Designing an antibody Fv against a Thermodesulfobacteriota cytoplasmic protein

A glycine marks this site, sitting just past a glutamate-rich helix where the target's backbone lies open to hydrogen bonding. The target is a cytoplasmic protein from Thermodesulfobacteriota, or possibly one domain of it. All structures and binding effects here are computed, and only experiments could confirm them.

Target: MKKNRTAIFAFKGNPICFVHVLLNAIDLHEKKAEVKIILEGEATKLIAELRKSEHSLHVLYEKAKELNLIDAVCRACAMKMGVLEVAETEGFRIADDMKGHAGMAPYLAQGYEIITL

Starting Fv: VH: EVQLQESGPSLVKPSQTLSLTCSVTGDSVTSGLQSWIRKFPGNKLEYMGYISSSGKTGYHPSLKSRISITRDTSKNQHYLQLSSVTTEDTATYYCANLGRGYWGEGTLVTVSA VL: DIVLTQSPATLSVTPGDSVSLSCRASQSVENDLHWYQQKSHESPRLLIKYASLSRSGIPSRFSGSGSGTDFTLSINSVETEDFGMYFCQQRYEVLTTFGGGTKLEIK

Predicted structure:
Amino acid sequence: MKKNRTAIFAFKGNPICFVHVLLNAIDLHEKKAEVKIILEGEATKLIAELRKSEHSLHVLYEKAKELNLIDAVCRACAMKMGVLEVAETEGFRIADDMKGHAGMAPYLAQGYEIITL
Amino acid sequence: EVQLQESGPSLVKPSQTLSLTCSVTGDSVTSGLQSWIRKFPGNKLEYMGYISSSGKTGYHPSLKSRISITRDTSKNQHYLQLSSVTTEDTATYYCANLGRGYWGEGTLVTVSA
Amino acid sequence: DIVLTQSPATLSVTPGDSVSLSCRASQSVENDLHWYQQKSHESPRLLIKYASLSRSGIPSRFSGSGSGTDFTLSINSVETEDFGMYFCQQRYEVLTTFGGGTKLEIK
């Protein structure tokens, strides 16, 4: 049984929740599984918070970015949270395929299992 | 795999407009800030400007009167236009997504009579 | 805008030497200062992010330090592959700028 493609849709802006998104994505990656993180909802505001070097999750967040594990940021959510420009300067793909939001359908079409956190 | 590739003329006459294309494959031209950077013969880098995912632009102040960055999302390309060029605009021109560390290979443009 | 001044303009060294390259900003960029290497006929390569965070795959002999306005890239025991240009970049403002560069060359 082949089960090696995971798309983690992160909605919550709480860093305590988000550390588990980062840790699981990096762990899956190190174990040769395909994994992508999609930032939605309040989780999009973490882009502005975690880029600051004094944040305790900064190094972990930058590692996930370097490994290209963060696949997309929801446009409408990033606009609502006031972080669209920061997401753009970080180089992220801005997804709006579902009426301005990042949809799950493209990942399902590519064989990803969806996990929400 | 993400690839950025510059194309356009390698020789431009003074007073003309320099026009370059950046073709993006493996990623959307609306990802990040799509930027243009040039390297002069003396090995100095100059950030020229960007176009954002929403189409907003920002330009280096020294180029503001002469530069235009545009894009065509249907072709997944963005474009640099630099008007009224002089020999001082001779450089290698790069397109880039700096936030992700993606750079094109660069294209040398010589401005010469 | 923010001016980055790199010194020295040229560093001539023998492989095995240790060196420090300086970058000074005209105003505070906090830790939003990044270091690139560019070898002849190549595109720039990001070495150090946020003043001191090394990118994966970068040899451990490269390290960065500093904050605010004064930044240093250190190379312990220079190898022959390290010769080329080194640039600092500030991303504190959306309109980023690069320093004037330091050329690392063989003595």

Numbering is sequential along each chain. Binder residues are marked VH or VL, and unmarked residues belong to the target. At the start, VH lies along E88 to I94, including that glycine, G91, while VL forms salt bridges with R51, E62 and E66. Each variant is compared with its parent, the best design so far.

1. What comes of S to F at VH position 52, together with N to S at 31, Y to E at 92 and V to I at 94 in VL? VH S52 grazes E88, VL N31 hydrogen-bonds to S53, VL Y92 has no steady contact, and VL V94 rests on T89. The variant ranks higher and becomes the parent. VH F52 packs against E85 and E88, VL I94 reaches both E85 and T89, VL S31 keeps the hydrogen bond, and VL E92 stays unengaged. With four simultaneous mutations, none can take the credit.

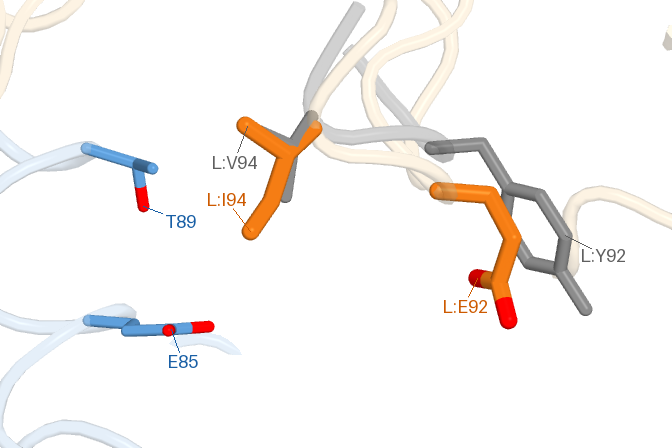
V to I at VL 94 and Y to E at VL 92 are shown with E85 and T89, with old side chains gray, new ones orange and target residues blue. Each close-up shows one of several predicted models, with close polar atoms joined by dashes; some don't hold up in repeat predictions, and the text doesn't count them.

2. How does S to K at VL position 56 fare? The serine lies against E66 and bonds to it through its backbone. The ranking is about the same, so the parent stays. Lysine keeps both contacts but forms no salt bridge, which may be why its charge adds nothing.

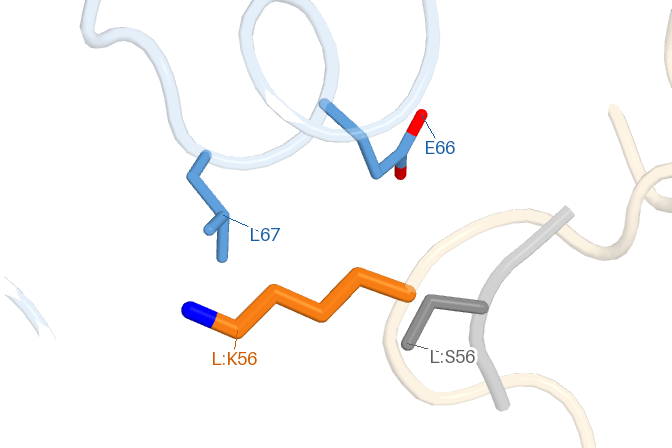
S to K at VL 56 is shown with E66 and L67.

3. What about S to R at VH position 31, with K to R at 49, Y to E at 50 and L to S at 53 in VL? VH S31 packs on R93, and VL K49 pairs with E62 and E66. VL Y50 contacts R51, H58, E62 and E90, while VL L53 covers V59 and E62. No clear change is predicted, and the parent is kept. VH R31 bonds to N68 and the G91 backbone, VL E50 pairs with R51, and VL S53 bonds to H58. VL R49 trades E66 for E90 but nears the positive K65, so gains and losses may cancel.

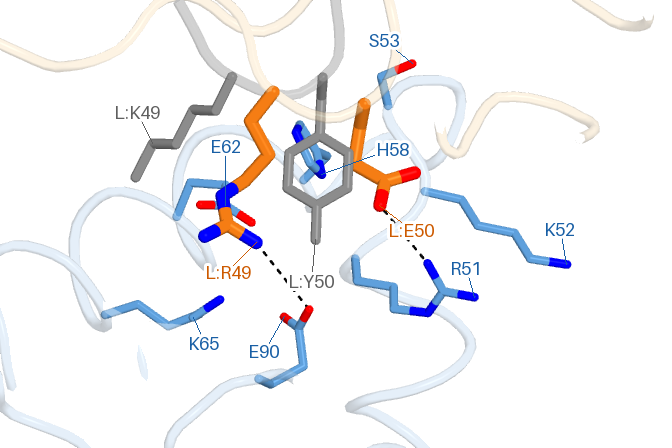
Y to E at VL 50 and K to R at VL 49 appear with target residues including R51, H58, E62, K65 and E90.

4. Does G to S at VH position 32 matter? The glycine shares a backbone hydrogen bond with F92. The calculation is indifferent, leaving the parent in place. Serine packs on G91 and loses the F92 bond, but VH S31 gains a backbone bond to I94, which may compensate.

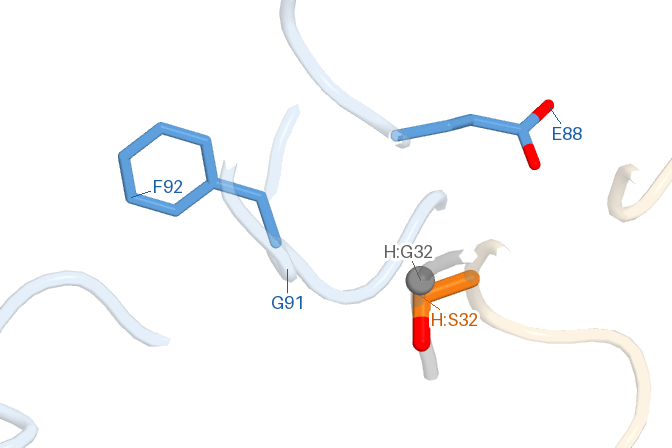
G to S at VH 32 is shown with E88, G91 and F92.

5. What does G to P at VH position 101 do? This CDR-H3 glycine has no steady contact with the target. The result is a predicted gain, and the mutation is carried forward. Proline makes no steady contact either, so direct contacts do not explain it. Its ring restricts the backbone and may hold the loop in a suitable shape.

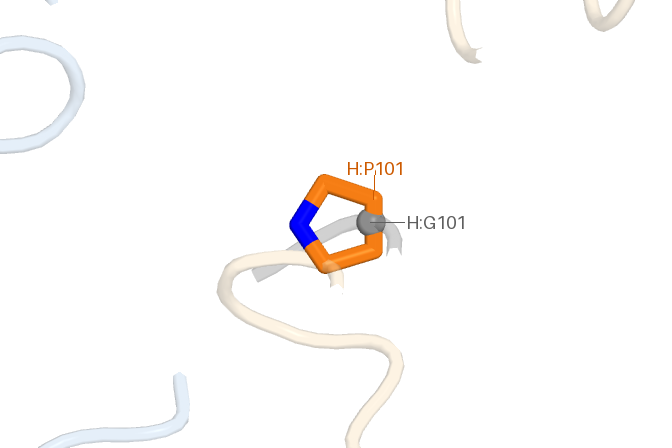
G to P at VH 101 is shown with no target residue near enough to draw.

6. How does Y to Q at VL position 50 compare? The tyrosine lies against H58 and E62. The two rank about equally, and the parent stands. Glutamine packs against the same pair, suggesting that this polar patch does not require an aromatic ring.

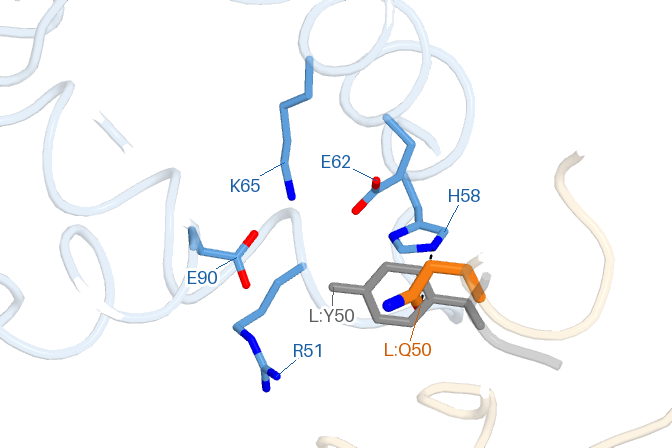
Y to Q at VL 50 is shown with R51, H58, E62, K65 and E90.

7. What follows from T to D at 30, G to M at 32 and R to S at 100 in VH, plus K to N at VL position 49? VH T30 brushes R75 and E88, VH G32 bonds to F92, VH R100 bonds to N68 and G91, and VL K49 pairs with E62 and E66. The predicted effect is neutral, so none is kept. VH D30 and VH S100 make only glancing contact, VH M32 packs on R93, and VL N49 hydrogen-bonds to E62. A new salt bridge from VH D27 to R93 may help offset the lost bonds.

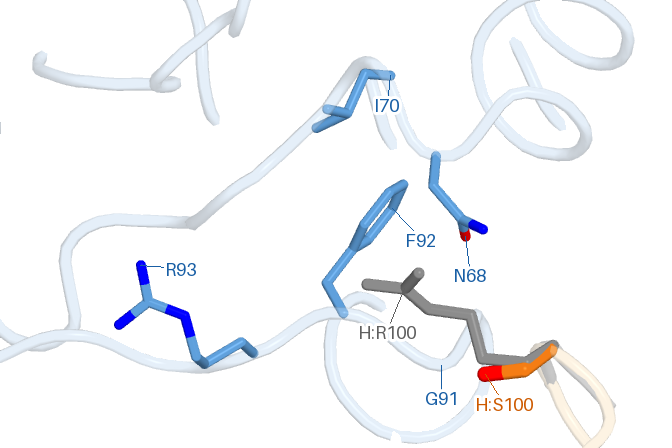
R to S at VH 100 is shown with N68, I70, G91, F92 and R93.

8. What happens with S to T at 31 and Y to S at 102 in VH, alongside D to Y at 32 and R to L at 55 in VL? VH S31 contacts R93 and the I94 backbone, and VL D32 forms a salt bridge with R51. VH Y102 only skims N68, as VL R55 does E66. The set is strongly disfavored by the calculation and is dropped. VL Y32 packs on R51 without balancing its charge, VH T31 and VL L55 hardly engage, and VH S102 loses touch. Hydrogen bonds from VH to R75, E88 and F92 also go. These losses may add up, but no one mutation can be blamed.

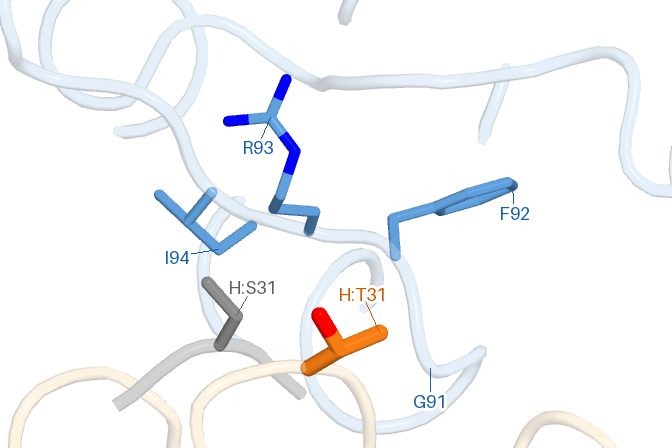
S to T at VH 31 is shown with G91, F92, R93 and I94.

9. What is the effect of R to G at VL position 91? The arginine hydrogen-bonds to the T89 backbone. The ranking hardly moves, and the parent remains. Glycine gives up that bond and merely grazes R51. The bond may be worth little, or removing a positive charge near R51 may repay its loss.

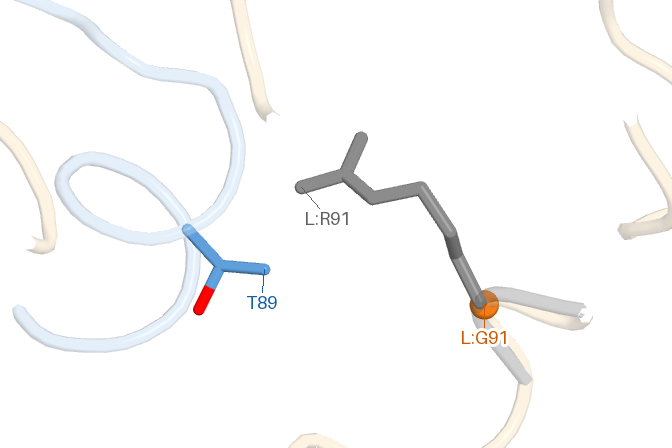
R to G at VL 91 is shown with T89.

10. Where does L to T at VH position 33 lead? The leucine packs on T89, and its backbone bonds to that of E88. This mutation is expected to hurt and is set aside. Threonine keeps the backbone bond and adds another through its hydroxyl, but no longer packs on T89. A larger nonpolar side chain probably suits this spot better than an extra polar bond.

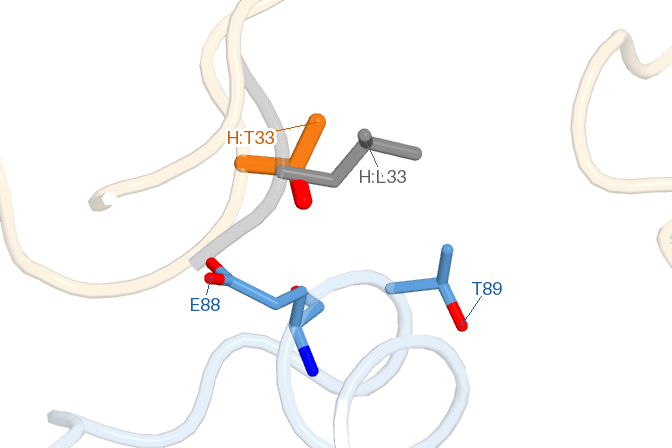
L to T at VH 33 is shown with E88 and T89.

11. And G to S at VH position 99? The glycine lightly touches T89, E90 and G91. The variant ranks far lower, so glycine stays. Serine bonds to the E90 backbone, but VH G32 switches its backbone partner from F92 to G91, VH L33 loses its backbone bond to E88, and VH S31 leaves R93. Even a small side chain seems to crowd this close approach and displace the neighboring CDR-H1.

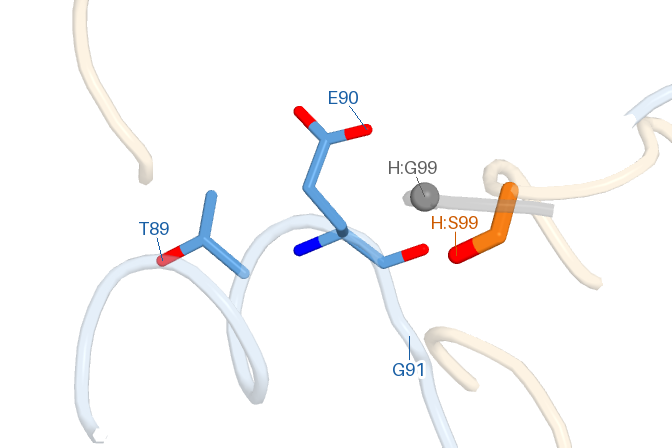
G to S at VH 99 is shown with T89, E90 and G91.

12. How does R to F at VH position 100 turn out? The arginine bonds to N68 and the G91 backbone and packs on G91. Neither gain nor loss is predicted, and the parent is retained. Phenylalanine simply rests against N68. Together with the serine in variant 7, this suggests that the arginine's hydrogen bonds are dispensable.

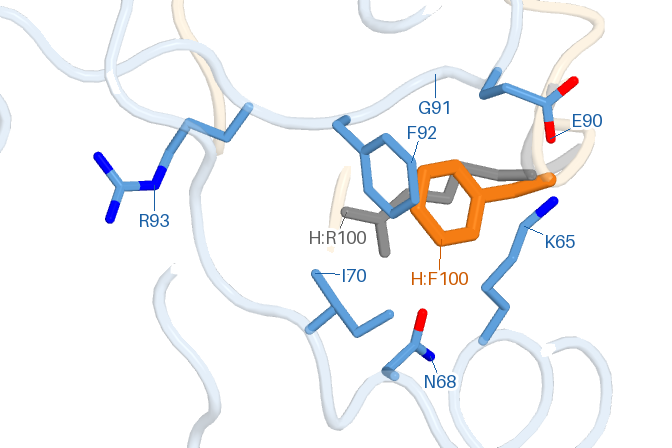
R to F at VH 100 appears with target residues including N68, I70, G91 and R93.

13. Does S to R at VL position 54 make a difference? The serine has only a glancing contact with E66. The variant ranks level with the parent and is not adopted. Arginine finds no steady partner, probably because this position lies at the rim of the interface.

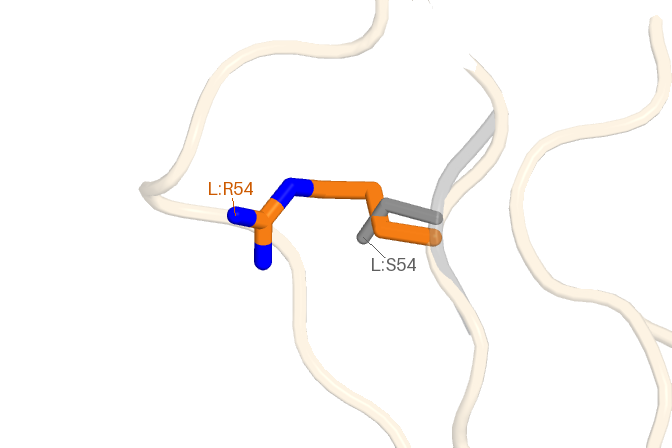
S to R at VL 54 is shown with no target residue near enough to draw.

14. What of F to S at VH position 52, restoring the starting residue? The phenylalanine packs against E85 and E88. The predicted effect is positive, making this the new parent. Serine scarcely reaches E88, but VH S53 again packs on E88 and I94, and VH N97 regains its bond to the G91 backbone, although VH K56 loses its salt bridge with E85. The ring may have kept VH from settling closely, so variant 1 probably gained through its VL mutations.

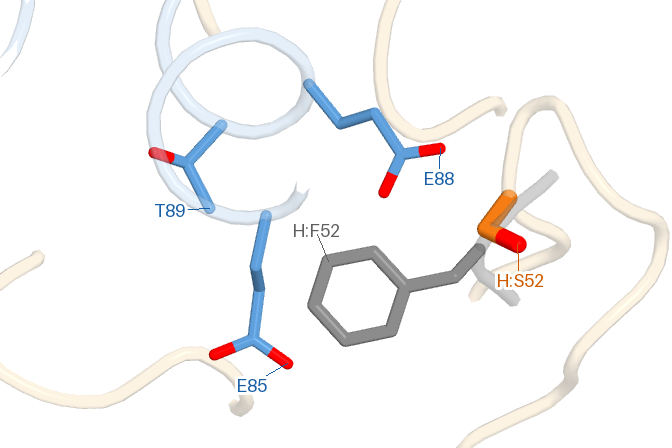
F to S at VH 52 is shown with E85, E88 and T89.

15. What does I to V at VL position 94, also a reversion, bring? The isoleucine packs against E85. The calculation sees little difference, and isoleucine stays. Valine touches both E85 and T89, so either branched side chain appears adequate. That points to VL 31 or 92 for the gain in variant 1, though neither is tested alone.

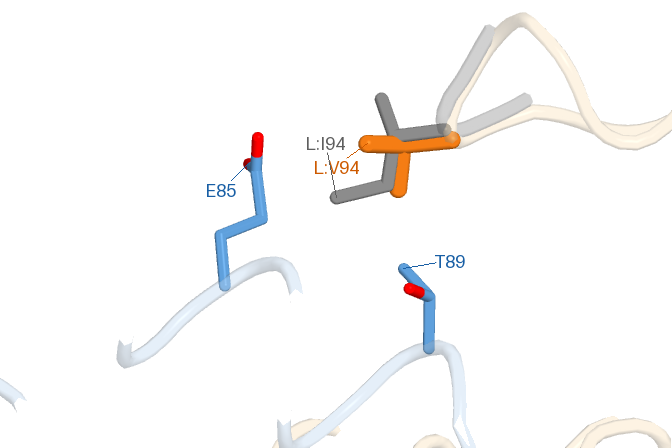
I to V at VL 94 is shown with E85 and T89.

16. How does Y to W at VL position 50 fare? The tyrosine packs on H58 and E62 and hydrogen-bonds to E90. The ranking is essentially unchanged, and tyrosine is kept. Tryptophan adds packing on R51 and bonds to E62 instead of E90, apparently an even exchange.

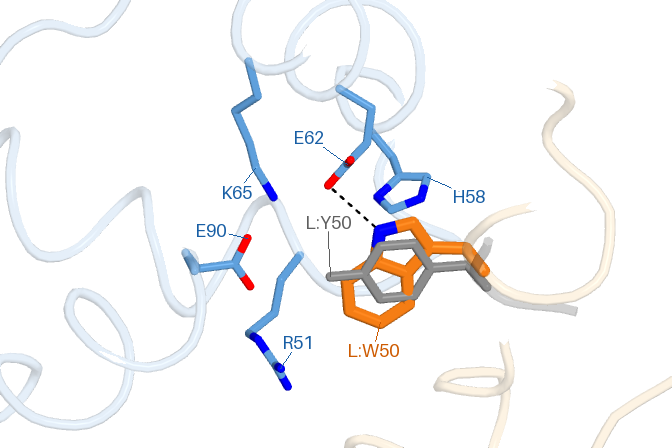
Y to W at VL 50 is shown with R51, H58, E62, K65 and E90.

The best design is variant 14, which ranks far higher than the start and has a confidently predicted interface. It carries G to P at VH 101 and, in VL, N to S at 31, Y to E at 92 and V to I at 94.

Final Fv: VH: EVQLQESGPSLVKPSQTLSLTCSVTGDSVTSGLQSWIRKFPGNKLEYMGYISSSGKTGYHPSLKSRISITRDTSKNQHYLQLSSVTTEDTATYYCANLGRPYWGEGTLVTVSA VL: DIVLTQSPATLSVTPGDSVSLSCRASQSVESDLHWYQQKSHESPRLLIKYASLSRSGIPSRFSGSGSGTDFTLSINSVETEDFGMYFCQQREEILTTFGGGTKLEIK

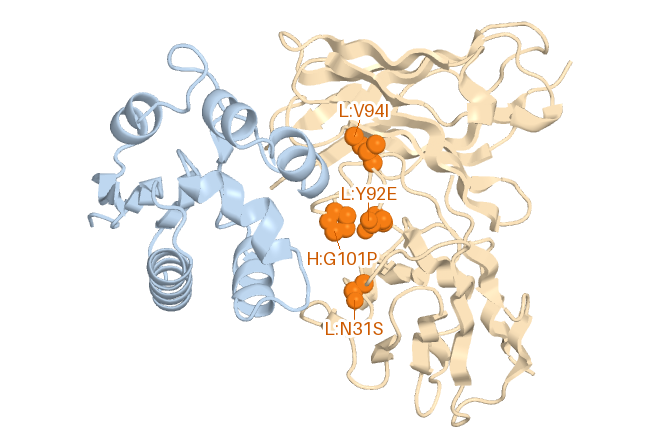
The final complex shows the target in pale blue, the binder in pale orange and the side chains that differ from the start as orange spheres.

What does this target want from a binder? The predictions favor a close fit of VH against E88 to I94, with much of the hydrogen bonding directed at the target's backbone. That means glycine at VH 99, nonpolar leucine at VH 33, a small serine at VH 52 beside VH S53, which bonds to R75 and E88, and proline at VH 101.

In VL, the favored design pairs D32 with the target's R51 and K49 with its E62 and E66, though neither is tested alone and position 49 tolerates change in combination. VL 50 accepts tyrosine, glutamine or tryptophan against H58 and E62, and VL 94 takes valine or isoleucine. Positive charge added at VL 54 or 56 brings no predicted benefit. The calculations advise against a side chain at VH 99, a bulky ring at VH 52, threonine at VH 33 and the combined mutations of variant 8.